# Shaping a minibinder against a CopY family repressor

The starting design is a 70-residue minibinder that rests two helices against a CopY family transcriptional repressor from Bacteroidota.

Target sequence, possibly one domain of the protein: MERLTRAEEPVMHIIWSKQKVFVKDIIELMPEPKPPYNTISSLVRILESKGLVGHEAYGKTHMYYPKVSKNEYRRSIFSGMMSDYFDGSYESLMSFIVSSKDLSAEEAKKLKDIINKKDHE

Starting binder: QSPLLKGVTEEQFNPLDKLPVYAMALLNIKTYTAKLKASKNGSKSKRKEYKSEIKYAKKEAKDLKKQLLQ

In silico complex, binder last:
């Protein structure tokens, strides 16, 4: 599953939040300045082509809904990251995180404990 | 949890779901920092893009670290 682009993220988050929307509803919820209708319609069609969004016809317009939940999307992106960058291995993932030195020793221990607890469930 | 607790924060989701997103934010910081250093004589617009990616990835890493360690 492809990762959302920065342009797609706010649109998809509105669709997840509202569950049933028309393009005009998405526009109303976007921050100022409001994007043009065709910009949002094109982004929604891209999300549809990615399999993230479906539609139902309501006369000459479409109501859009998420085909993939926010959690299903996150899990799919997680699986791709693990495969592509960390050899499907939590050890490789954790080794990379520790090597980045973004965590103190105490923070790294807490995180390892959380991971080990979940593994042994 | 029970249905009576629905609407409690998403911080109660499995922390393993956030862990690779945190790792990818860290990787993006490293990757774009290297690209920025390598582009000292490159396009002004590409250097601006790399700086923006670094700033975004740093914010993402900070937020995810906070969520993971709660």
């Amino acid at each position: 599953m492809e990762r959302l682009t920065r342009a797609e993220e706010p649109v998809m988050h509105i669709i997840w939040s509202k569950q049933k929307v028309f393009v005009k509803d998405i526009i109303e919820l976007m921050p100022e300045p409001k994007p043009p209708y065709n910009t949002i319609s094109s982004l929604v069609r891209i999300l549809e082509s990615k399999g993230l969004v479906g539609h139902e016809a309501y006369g000459k317009t479409h109501m859009y809904y998420p085909k993939v939940s926010k959690n299903e999307y996150r899990r799919s992106i997680f699986s791709g990251m693990m495969s592509d960058y960390f050899d499907g291995s939590y050890e490789s993932l954790m080794s990379f995180i520790v090597s980045s030195k973004d965590l103190s020793a105490e923070e790294a221990k807490k995180l390892k404990d959380i991971i080990n607890k979940k593994d042994h469930e | 949890q029970s249905p009576l607790l629905k609407g409690v924060t998403e911080e109660q989701f499995n922390p393993l779901d956030k862990l690779p997103v945190y790792a990818m934010a860290l990787l993006n910081i490293k990757t774009y920092t290297a690209k920025l250093k390598a582009s000292k004589n490159g396009s002004k617009s590409k250097r601006k893009e790399y700086k923006s990616e670094i700033k975004y990835a740093k914010k993402e890493a900070k937020d995810l670290k906070k969520q993971l360690l709660q």

The binder's first helix lays L16, L19, P20, A23, M24, L26 and L27 along a largely hydrophobic target surface that includes F78, M81, Y85, Y90, L93, F96 and I97. Binder Y22 hydrogen-bonds to target D102. The second helix adds salt bridges, including E53 to target R6 and K65 to target D102 and E107.

All structures and outcomes here are computed, so each verdict reflects a prediction rather than an experiment. Each variant mutates the best binder so far, called the reference, and is compared with it.

## Around the start of the first helix

What does D17→E do?

Result: Predicted binding is about the same, and the reference stays. D17 has no steady target contact, while the longer glutamate reaches target R75. The new salt bridge brings no clear benefit, perhaps because water competes for both charges.

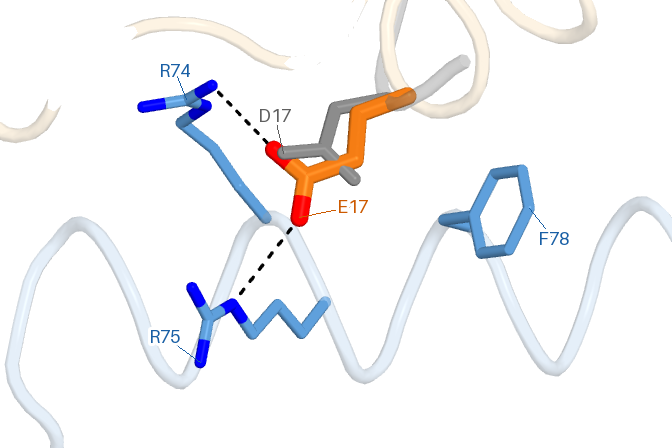
D17→E near target R74, R75 and F78, with the old side chain gray, the new one orange and target residues blue. Dashes in these pictures mark polar contacts in a single prediction; a bond that most other predictions lack is treated as absent in the text.

How does L19→V fare?

Result: The calculation has no clear preference, so leucine remains. L19 touches target Y90, L93, I97, L111 and I115, whereas valine keeps only L93. The contacts do not explain why this loss is tolerated.

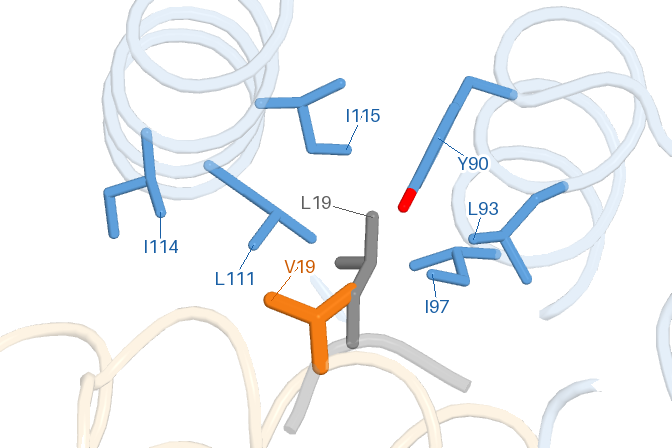
L19→V with target Y90, L93, I97, L111, I114 and I115.

What follows from P15→E + N41→S?

Result: The pair is predicted to bind better and becomes the reference. P15 lay against target I114 and K118, but E15 has no lasting partner, nor does either residue at binder loop position 41. Elsewhere, binder F13 now meets target R75, and binder P20 meets target L93. The helix may settle more favorably, though neither mutation can be credited alone.

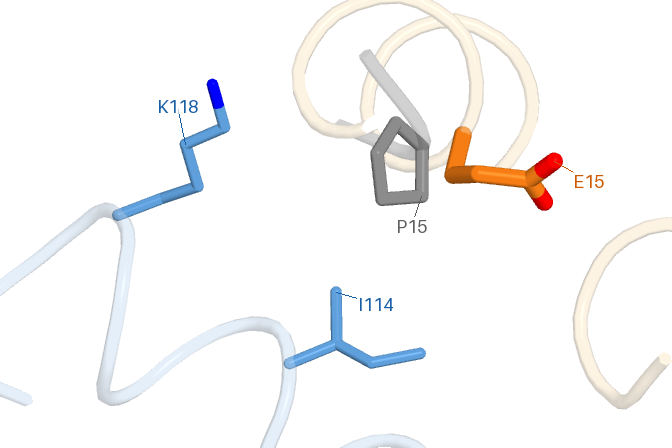
P15→E beside target I114 and K118.

## Charges on the second helix

How does K65→M affect the interface?

Result: It is predicted to weaken binding greatly, and lysine stays. Methionine touches target L103 and L111 but gives up the salt bridges to D102 and E107 and the hydrogen bond to the D102 backbone. This acidic patch appears to need a positive partner more than extra hydrophobic contact.

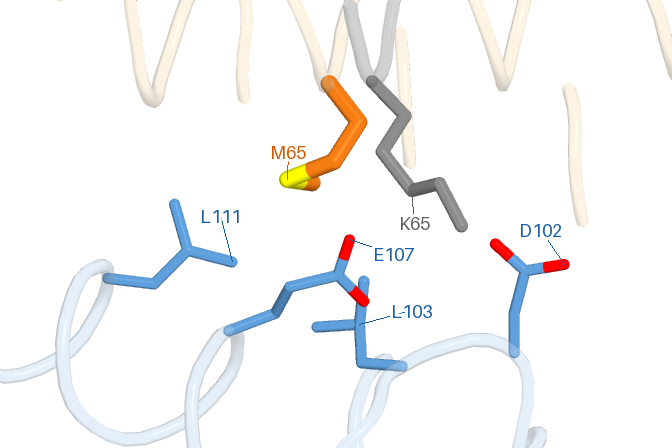
K65→M with target D102, L103, E107 and L111.

What is the effect of E53→D?

Result: The variant underperforms in silico and is dropped. The charge is unchanged, yet the salt bridge to target R6 disappears. Aspartate, one carbon shorter, probably cannot reach.

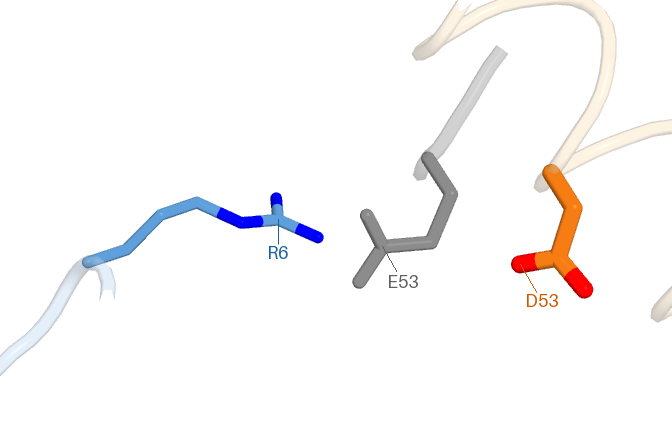
E53→D beside target R6.

## Across both helices

What happens with Q12→I + L16→D?

Result: The calculation disfavors the pair, so neither is kept. Q12 only grazed target K117 and K118, and I12 finds no steady contact. L16 nestled against target Y90, I114, I115 and K118, whereas D16 just brushes K118, and the binder shifts. Putting a charge on that hydrophobic patch is a plausible cause, though the two mutations are not separated.

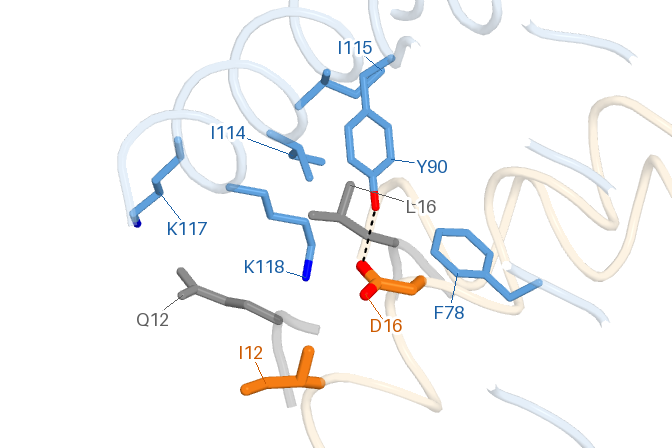
Q12→I + L16→D with target F78, Y90, I114, I115, K117 and K118.

How does Y22→K + E53→I compare?

Result: It is predicted to bind far worse and is discarded. In the reference, Y22 touches target I97 and L103 and hydrogen-bonds to D102, while binder E53 pairs with target R6. The variant cannot be placed reliably, so its contacts are unknown and either mutation could be responsible.

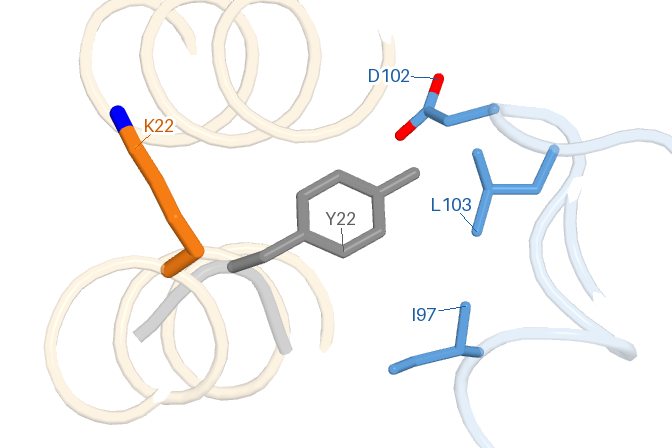
Y22→K with target I97, D102 and L103.

What does L69→E change?

Result: Predicted binding holds roughly level, and the reference stands. Leucine lies against target E107, K110 and L111. Glutamate loses that packing and sits near the like charge of E107, but retains a backbone hydrogen bond to K110. A position so near the binder's end may be flexible enough to absorb the change.

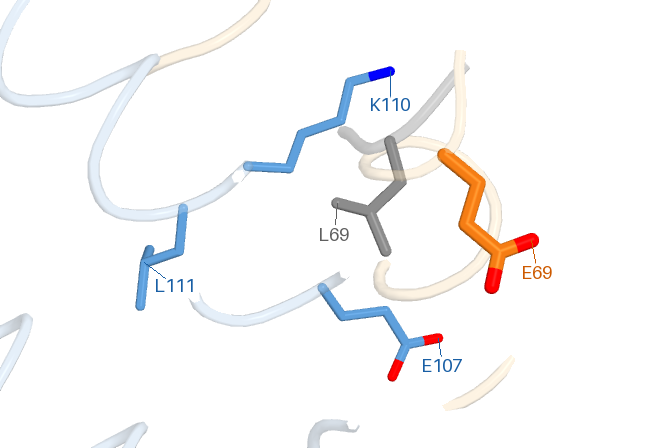
L69→E with target E107, K110 and L111.

## Along the first helix

What comes of L26→Y?

Result: The calculation strongly disfavors it, and leucine is retained. L26 fits against target I97, S100 and D102. The larger aromatic ring may not fit there, but without a dependable model of the complex this remains a guess.

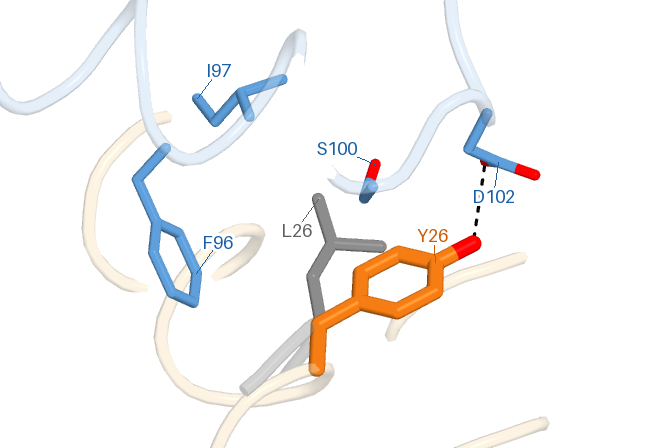
L26→Y with target F96, I97, S100 and D102.

How does A23→G perform?

Result: It is predicted to boost binding and joins the reference. Alanine presses against target F86, F96 and I97, while glycine only skims these and L93. Removing the methyl group may ease crowding, although the contacts alone do not account for the gain.

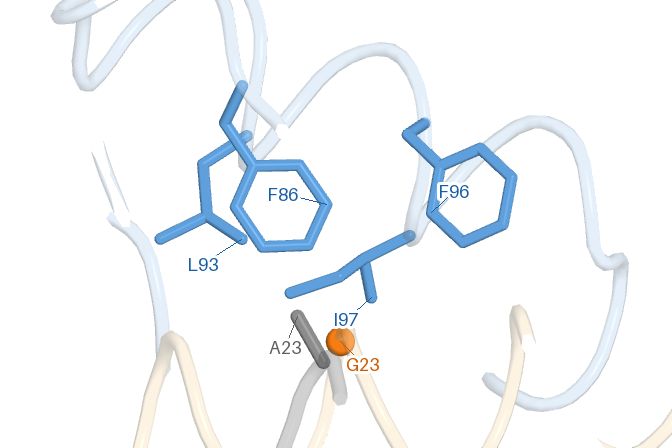
A23→G with target F86, L93, F96 and I97.

What about D17→G?

Result: There is little difference in silico, so aspartate stays. In this reference D17 forms a salt bridge with target R74, which glycine trades for a faint touch on target F78. Together with D17→E, this suggests that a salt bridge from this position matters little.

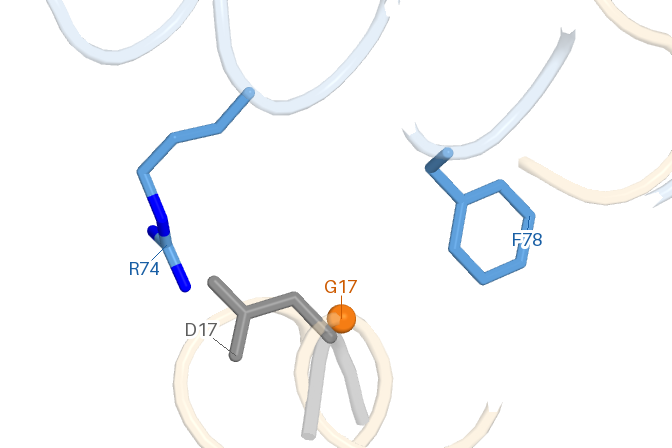
D17→G near target R74 and F78.

Where does L27→M leave the design?

Result: It is predicted to bind about as well, and the mutation is not carried forward. Methionine keeps leucine's contacts with target Y85 and F96 and adds F86, while binder L26 loses touch with F96. Either hydrophobic side chain seems to suit this aromatic patch.

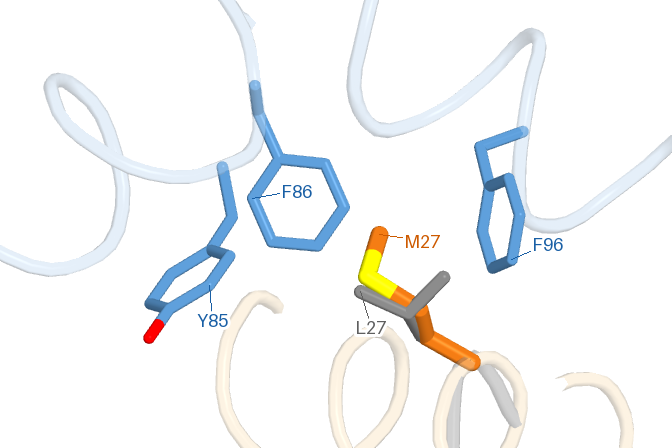
L27→M with target Y85, F86 and F96.

What does P20→A bring?

Result: This variant outperforms the reference in silico and replaces it. Proline contacts target F78, M81, M82 and L93, and alanine only F78. Meanwhile, target R75 gains a salt bridge with binder E10 and loses a backbone hydrogen bond with binder V8. Alanine supplies the backbone NH that proline lacks, so a more regular helix may outweigh the lost packing.

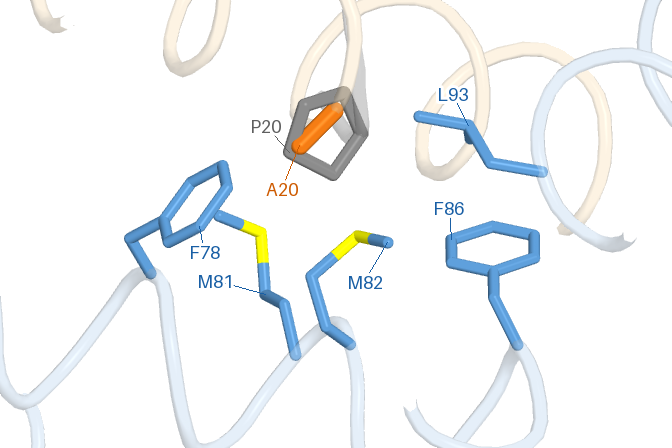
P20→A with target F78, M81, M82, F86 and L93.

How does the design respond to E10→P?

Result: The prediction hardly moves, and glutamate remains. Proline loses the salt bridges to target R74 and R75 and makes no steady contact of its own. Those bridges appear dispensable, which argues against the one to R75 explaining the previous gain.

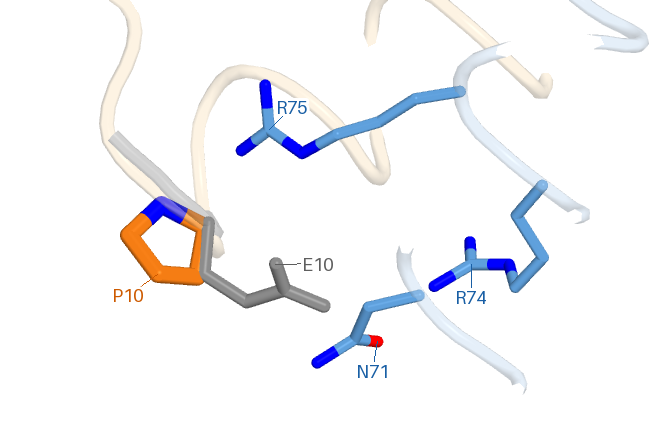
E10→P near target N71, R74 and R75.

What is the outcome of V21→N?

Result: The calculation rates the two alike, leaving valine in place. Both side chains rest against target M81, so this contact apparently tolerates a polar residue of similar size.

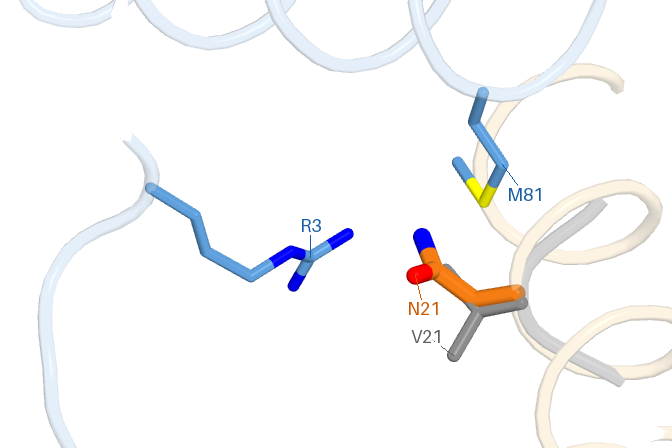
V21→N with target R3 and M81.

What do L16→D + A20→P do together?

Result: They are predicted to diminish binding sharply and are not adopted. D16 touches target K118 and forms a salt bridge with it, but abandons leucine's contacts with F78, Y90, I114 and I115. Binder P20 regains target M81, M82 and L93, while binder L4 loses target F78, M82 and G88. Both mutations may contribute: proline already trailed alanine in a direct comparison, and both variants carrying D16 are disfavored, though it is never tried alone.

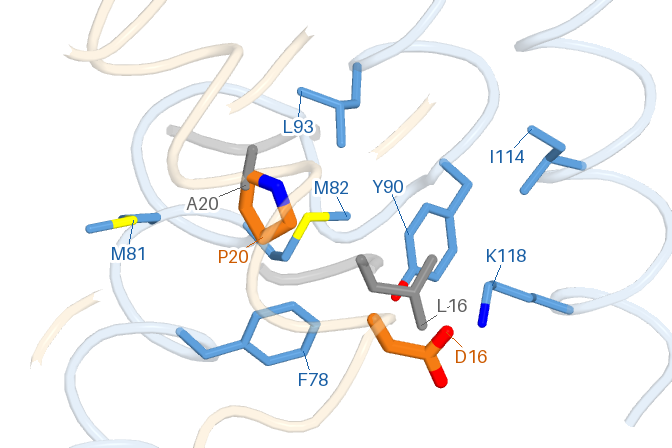
L16→D + A20→P with target F78, M81, M82, Y90, L93, I114 and K118.

## The whole interface

The best design carries P15→E + P20→A + A23→G + N41→S. It is predicted to bind far better than the start, with a confidently modelled interface.

Final binder: QSPLLKGVTEEQFNELDKLAVYGMALLNIKTYTAKLKASKSGSKSKRKEYKSEIKYAKKEAKDLKKQLLQ

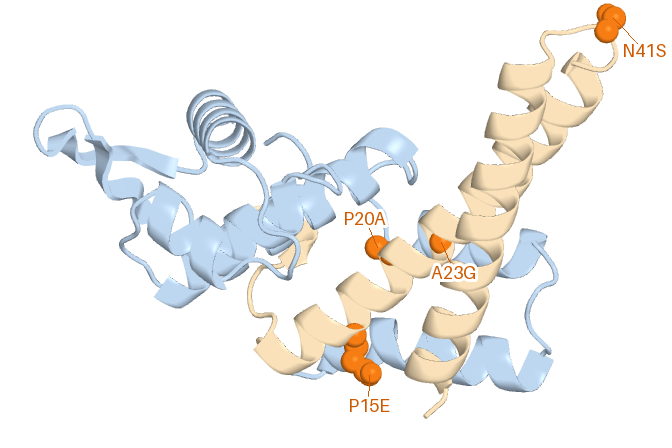
The final complex, with the target pale blue, the binder pale orange and side chains that differ from the start as orange spheres.

The predictions favor a helix that presents a hydrophobic face to the target. Binder L16 covers target F78, Y90, I114 and I115, binder Y22 and L26 meet target I97 and D102, and leucine or methionine at position 27 suits target Y85 and F96. Support for L16 and Y22 comes only from paired mutations. Within this face, small residues are preferred: alanine over proline at 20, and glycine over alanine at 23.

On the second helix, the calculation favors lysine at 65, facing target D102 and E107. It also prefers glutamate to aspartate at 53, although the bridge to target R6 is not among the final contacts. Binder positions 10, 17, 19, 21 and 69 tolerate the substitutions tried, so more contacts need not mean stronger predicted binding. The predictions argue against removing the charge at 65, shortening 53, placing a bulky ring at 26, restoring proline at 20 and, probably, putting an acid at 16.